Client: What chemical problem does this site on HndB, a subunit of an NADP-reducing hydrogenase, pose for a nanobody?

Consultant: It puts a helix, with greasy side chains among charges of both signs, beside an exposed strand edge. A binder has to cover the first while satisfying the backbone hydrogen bonds of the second. Every structure and outcome I describe is computed, and none is measured.

Client: The target sequence is MNLEELKAIRDKAQKDIQLRQKQARVKIVVGMGTSGIASGAREVLKAFVDEIANRNLVDVMVTQTGEKGLASQEPMIEVLEEGKPGVVYGNMSPEKAKKVVAEHIVNGNPVLEYVIETT

The starting nanobody is EVQLVESGGGLVQAGGFLRLSCELRGSTISGYFMAWFRQAPGKEREFVAGMRVASLYEEFVKGRFTISRDNAKSTVYLQMSSLKPEDTAIYFCARSSPNGGYPFPEGVDYWGRGTQVTVSS

In silico complex, binder last:
């Protein structure tokens, strides 16, 4: 491998970092109020972060927020994509988070059986 | 020995900018959740931002801070903008294992010593 090839690898890596900083196609908002945490929101948050990392989805941002929605529907998360209505999922679990990543985030198909609201 | 070294803190006026850096020595950040926490006097240490691949932010950040990382340099950054007096705190770099309980303090493997950020009105 010559010097120009090494420079190209470095430059590509730096460009990828800059693209991550400038854009997120998808934003995931996880409710982390006291009742959400009691219902398992920490495990849901970790499952999203882990599954996104396992799939190397570089265009996703996650935000955790305080109270979100009704306790009977927690853990709750919202998926936001520019130009589309927000989709709120309730009664989430780590297994359901993996399915949302695969179907909604990767394939563009909301997981309708988990949806509790659109915004 | 594994060591997290923060830099880039200082005194700035409200509305100002800072870029914090954290270099990991003696190990790797590749594959690990890297994070920034902060602690104001008399308050508990609180999560600010973190990432493994996707960025994760606490709600109070509201788009003002950007976390990034350079795995080849074993370095994580926090670009801070629109700084407010409420952002005054010691900022700590942290690494959590993939099996740890991030973004929570009890899931952290290694803490940096912290860098002071002071935002004057």
């Amino acid at each position: 491998m010559n010097l120009e090839e090494l420079k190209a690898i470095r430059d590509k890596a730096q460009k990828d970092i800059q693209l991550r900083q400038k854009q997120a196609r998808v934003k995931i908002v996880v409710g982390m109020g006291t009742s959400g945490i009691a219902s398992g929101a920490r495990e849901v948050l970790k499952a999203f972060v882990d599954e996104i990392a396992n799939r190397n989805l570089v265009d996703v941002m996650v935000t955790q927020t305080g109270e979100k929605g009704l306790a009977s529907q927690e853990p709750m998360i919202e998926v936001l994509e520019e130009g589309k209505p927000g989709v709120v999922y309730g009664n989430m679990s780590p297994e359901k988070a993996k399915k949302v990543v695969a179907e909604h985030i990767v394939n563009g198909n909301p997981v309708l059986e988990y949806v509790i609201e659109t915004t | 020995e594994v060591q997290l070294v923060e830099s880039g803190g200082g005194l700035v006026q409200a509305g100002g900018f800072l870029r914090l850096s954290c270099e990991l020595r003696g190990s790797t950040i590749s594959g690990y959740f890297m994070a920034w926490f902060r602690q104001a006097p008399g308050k508990e240490r609180e999560f600010v931002a973190g990432m493994r691949v996707a960025s994760l932010y606490e709600e109070f950040v509201k788009g003002r801070f950007t976390i990034s990382r350079d795995n080849a340099k074993s370095t994580v950054y926090l670009q801070m903008s629109s700084l407010k007096p409420e952002d005054t705190a010691i900022y700590f770099c942290a690494r959590s294992s993939p099996n740890g309980g991030y973004p929570f303090p009890e899931g952290v493997d290694y803490w940096g010593r912290g860098t002071q950020v002071t935002v004057s009105s």

Numbering runs sequentially along each chain, without an antibody scheme. Each mutation is in the nanobody, and each mutant is compared with the baseline, the best design so far. Gain, loss or no change from L56I?

Consultant: A predicted loss. L56, in CDR2, rests against target L45, V62 and T63. Isoleucine keeps V62 but trades the other two for V49, while binder P103 picks up target Q64. Branching closer to the backbone probably fits this hydrophobic patch less well.

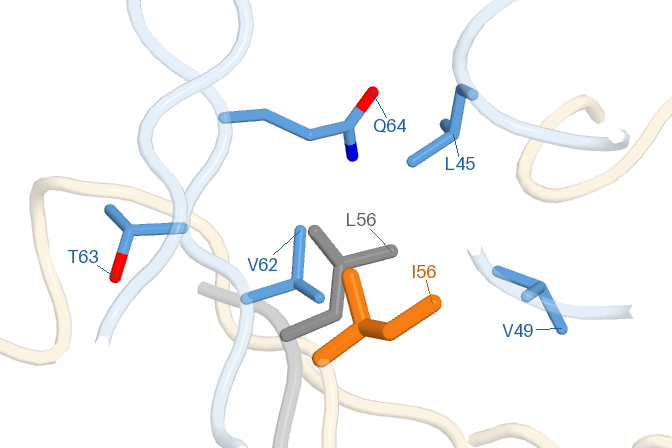
L56I near target L45, V49, V62 and T63, with the old side chain gray, the new one orange and target residues blue. Here and below, any dashes link polar atoms that lie close in one sampled model; the text counts only contacts that most of the models share.

Client: In which direction does G100S push binding?

Consultant: Downward, in the prediction. Either residue at this CDR3 position only grazes target K46, so the contacts don't explain it. The loop may need glycine's conformational freedom.

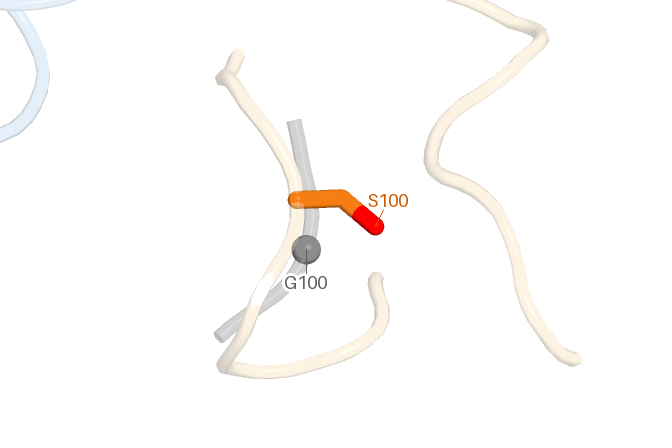
G100S, with the old binder overlaid on the new pose and no target residue close enough to draw.

Client: For binding to the target, is R52K an upgrade or a downgrade?

Consultant: A predicted upgrade, and it becomes the baseline. In CDR2, lysine keeps arginine's salt bridge to target D50 and its contact with A53, gives up a hydrogen bond to N54, and adds packing on V49. Binder E59 loses its hydrogen bond to target G66. The slimmer side chain may simply sit better against the helix.

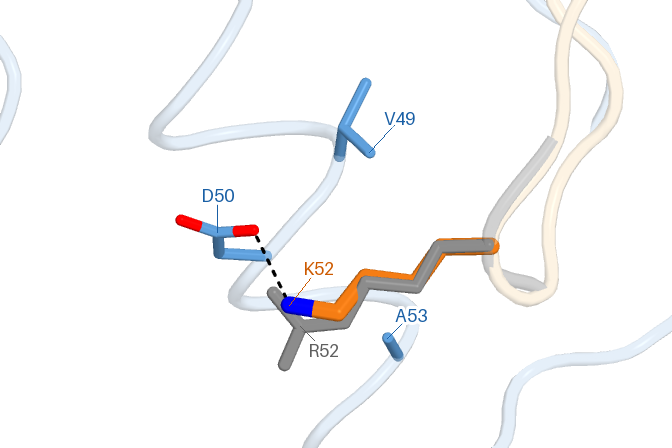
R52K, overlaid on the new pose, with target V49, D50 and A53.

Client: What's the verdict on S55D?

Consultant: Very unfavourable, with much weaker predicted binding. S55 in CDR2 pairs backbone to backbone with target V62, and the mutant has no reliable docked arrangement. A short, negatively charged side chain may be hard to accommodate beside that pairing.

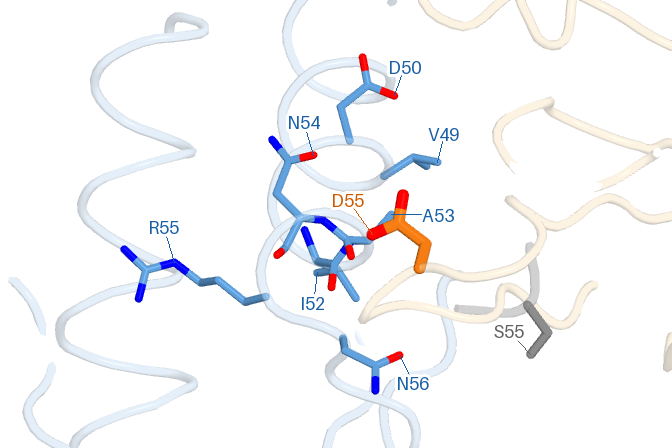
S55D, placed on the earlier pose, with target V49, D50, I52 and A53.

Client: Is binding impaired by G100L?

Consultant: Yes, severely, in the model, which cannot place the mutant with confidence. Glycine hardly reaches target K46, yet both serine and leucine do worse, suggesting that loop shape or available room matters here.

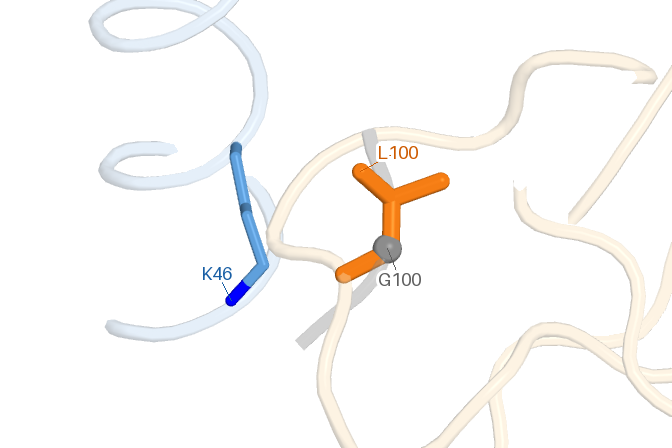
G100L, placed on the earlier pose, with target K46.

Client: True or false: F104A would cost the binder some of its binding.

Consultant: True, binding is predicted to drop. This CDR3 ring lies against target M32 and R42, whereas alanine only brushes R42. Binder V53 also loses target N56. The ring probably supplies useful cover at this end of the helix.

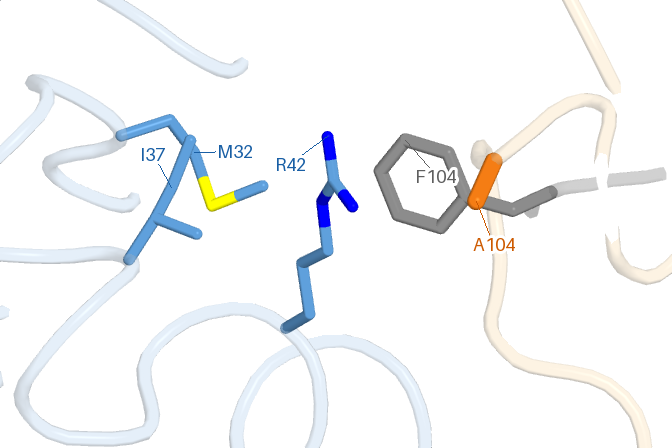
F104A with target M32, I37 and R42.

Client: Gain, loss or no change from Y57T?

Consultant: A large predicted loss. Y57 in CDR2 leans on target M61 and makes backbone hydrogen bonds with V62 and Q64. No dependable pose emerges with threonine. It has the same backbone groups, so I infer that the ring helps hold the pairing in place.

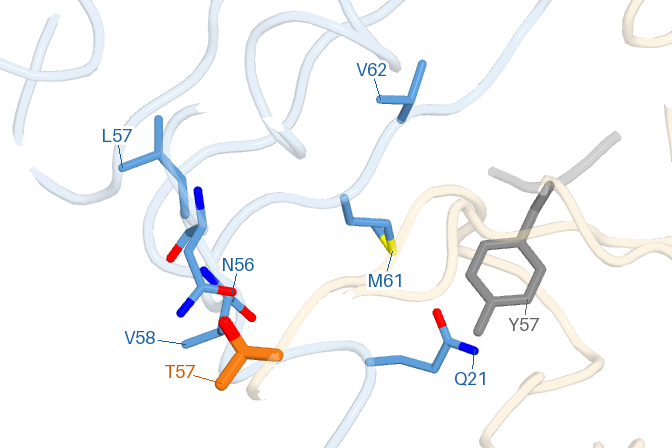
Y57T, placed on the earlier pose, with target Q21, M61 and V62.

Client: In which direction does F33Y push binding?

Consultant: Sharply downward, by prediction. F33 in CDR1 sits against target V49, and adding a single hydroxyl leaves the docking uncertain. That polar group may be crowded, or buried without a partner.

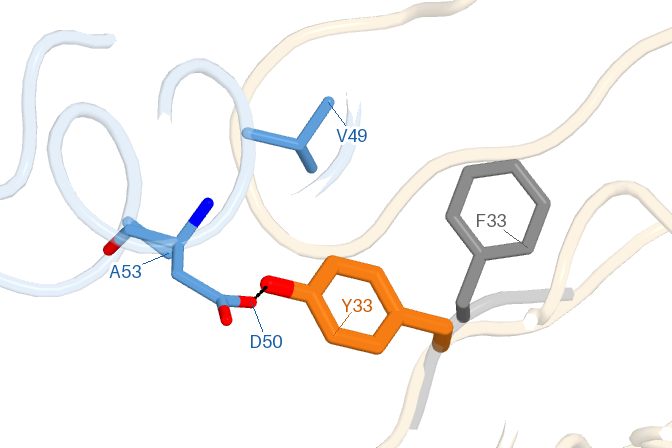
F33Y with target V49, D50 and A53.

Client: Is L56A an upgrade or a downgrade?

Consultant: A major predicted downgrade. Leucine bridges target L45 on the helix and V62 on the strand, and the alanine mutant has no convincing pose. A methyl group is presumably too small to fill that space.

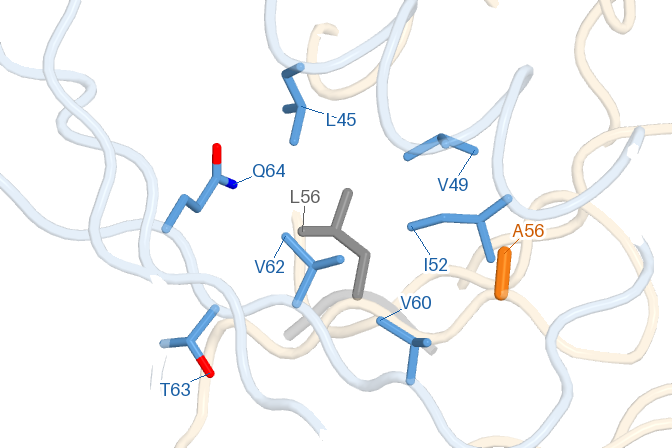
L56A, placed on the earlier pose, with target L45, V49 and V62.

Client: What's the verdict on S55R?

Consultant: Favourable: predicted binding improves, and it joins R52K in the baseline. Arginine keeps serine's backbone pairing with target V62, then reaches out to lie along Q21 and K22 and hydrogen-bond to the Q21 backbone. Binder L56 also regains contact with target T63. The extra reach plausibly accounts for the gain.

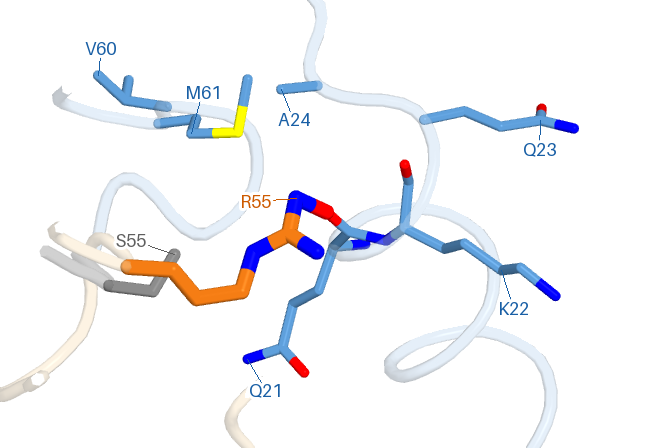
S55R with target Q21, K22, V60 and M61.

Client: Is binding impaired by Y102R?

Consultant: Yes, the computed impairment is severe, with no trustworthy pose. This CDR3 tyrosine covers target K46 and V49 while hydrogen-bonding to D50. Arginine could in principle pair with D50, but it removes the ring and brings positive charge near K46, which may outweigh that.

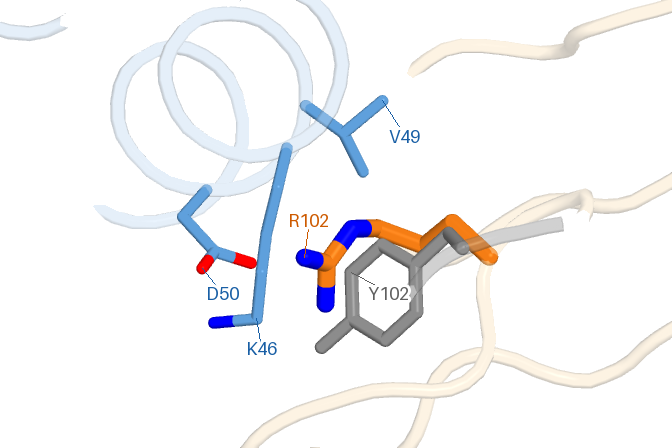
Y102R, placed on the earlier pose, with target K46, V49 and D50.

Client: True or false: E106D would cost the binder some binding.

Consultant: False; predicted binding is about the same. Both acids form a salt bridge from CDR3 to target R42, so the shorter reach seems tolerated. The baseline keeps glutamate.

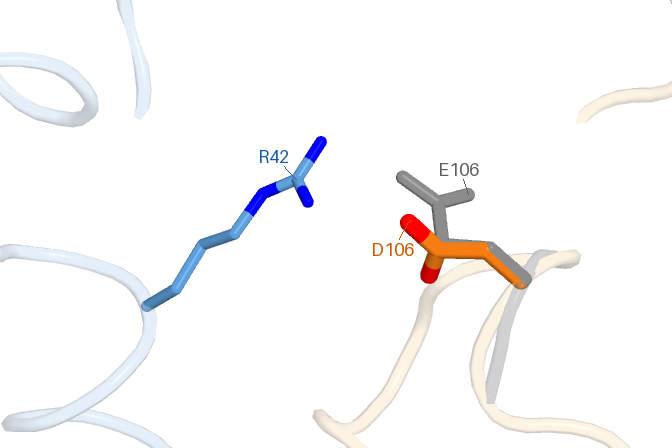
E106D, overlaid on the new pose, with target R42.

Client: Gain, loss or no change from E58F?

Consultant: A modelled loss. E58 in CDR2 both touches and hydrogen-bonds to target Q64. Phenylalanine keeps only the touch, so the polar partnership probably matters more than added greasy surface.

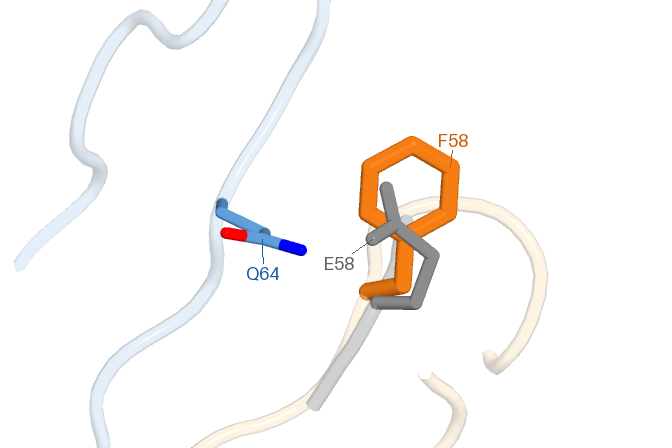
E58F with target Q64.

Client: In which direction does R55T push binding?

Consultant: Downward, as modelled. Threonine keeps the backbone pairing with target V62 and adds one with V60, but loses Q21 and K22. Binder P103 also leaves target Q64. The added backbone bond apparently cannot replace arginine's reach.

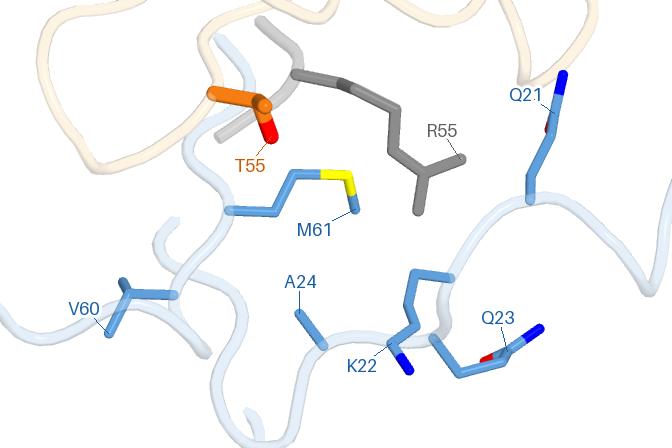
R55T with target Q21, K22, V60 and M61.

Client: Is L56Q an upgrade or a downgrade?

Consultant: A steep predicted downgrade, without a credible pose. Glutamine is near leucine in size but brings a polar amide to the spot against target L45, V62 and T63. Together with isoleucine and alanine, it suggests that shape, bulk and hydrophobicity all count here.

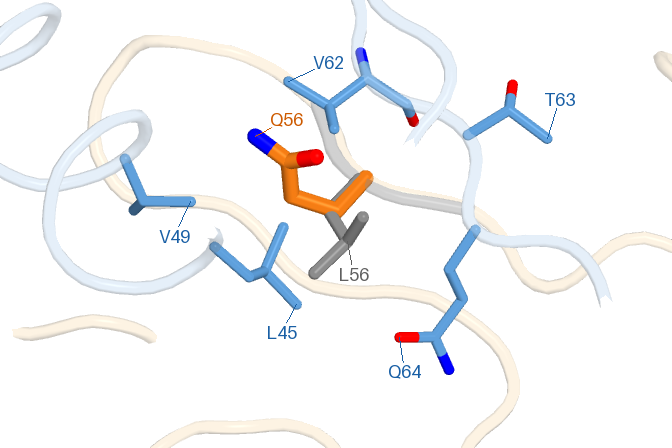
L56Q, placed on the earlier pose, with target L45, V62 and T63.

Client: What's the verdict on P103A?

Consultant: Favourable: binding is expected to improve, and the mutation enters the baseline. Proline in CDR3 presses on target L45 and Q64, which alanine only skims. Binder Y102 gains packing on target D50, while binder E106 loses its salt bridge to target R42. The contacts don't readily explain a gain; removing proline's constraint may let the loop settle better.

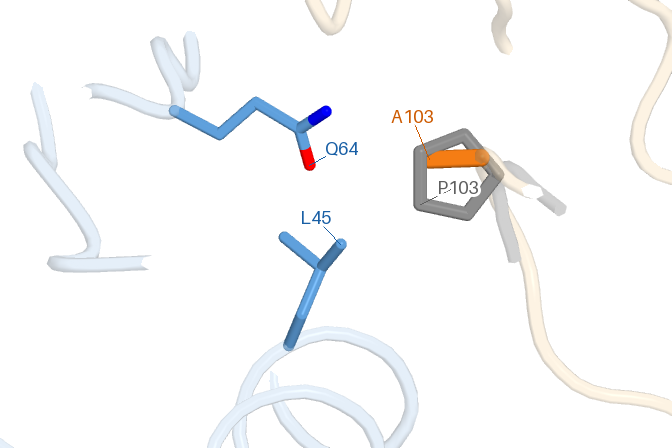
P103A with target L45 and Q64.

Client: Is binding impaired by K52A?

Consultant: Yes, heavily, according to the prediction. Lysine's salt bridge to target D50 and its packing on V49 vanish, leaving a faint touch on A53. The charge and the long carbon chain go together, so I can't separate their contributions.

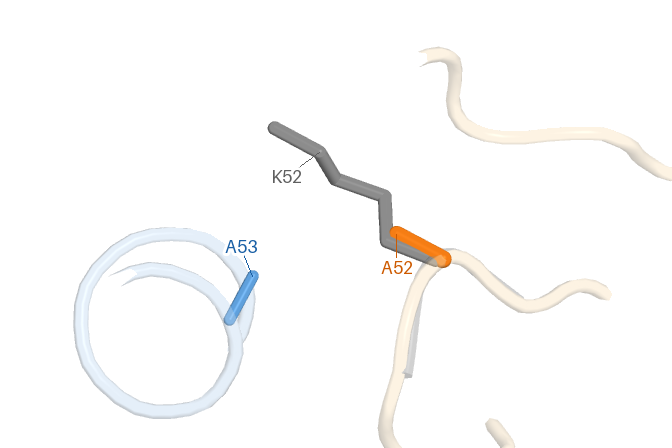
K52A, overlaid on the new pose, with target A53.

Client: Which design comes out best overall?

Consultant: The one carrying R52K, S55R and P103A, with far better predicted binding than the start and a confidently modelled interface. Its sequence is EVQLVESGGGLVQAGGFLRLSCELRGSTISGYFMAWFRQAPGKEREFVAGMKVARLYEEFVKGRFTISRDNAKSTVYLQMSSLKPEDTAIYFCARSSPNGGYAFPEGVDYWGRGTQVTVSS

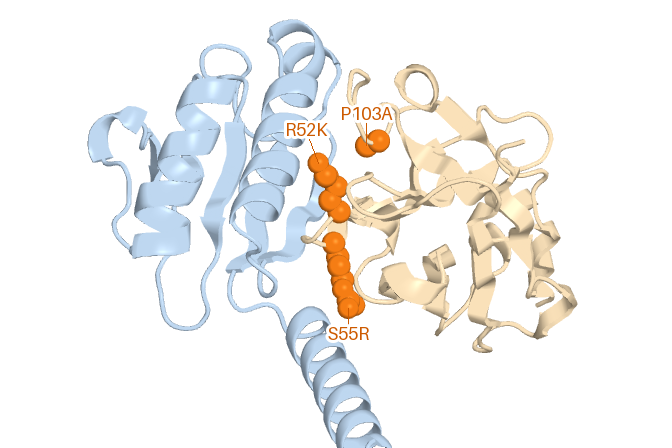
The final complex, with the target pale blue, the binder pale orange and side chains that differ from the start as orange spheres.

Client: So what does this target want from a binder?

Consultant: Along the target strand, the predictions favor backbone pairing from binder R55, Y57 and E59 to target V62 and Q64. They favor leucine at binder 56 between target L45 and V62, an aromatic ring at 57 against target M61, and a hydrogen-bonding side chain at 58 for target Q64. Arginine does best of those tried at binder 55, though its contacts with target Q21 and K22 are absent from the final model, so that explanation stays tentative.

Along the helix, they favor lysine at binder 52 and tyrosine at 102 around target V49 and D50, with phenylalanine at 33 on V49 and at 104 on R42. In CDR3, glycine is preferred at 100 and alanine over proline at 103, while the salt bridge from 106 appears dispensable.

The changes they disfavor most in the binder are an acid at 55, a small or polar residue at 56, a hydroxyl on the ring at 33, bulk at 100, alanine at 52, and loss of the tyrosine at 57 or 102.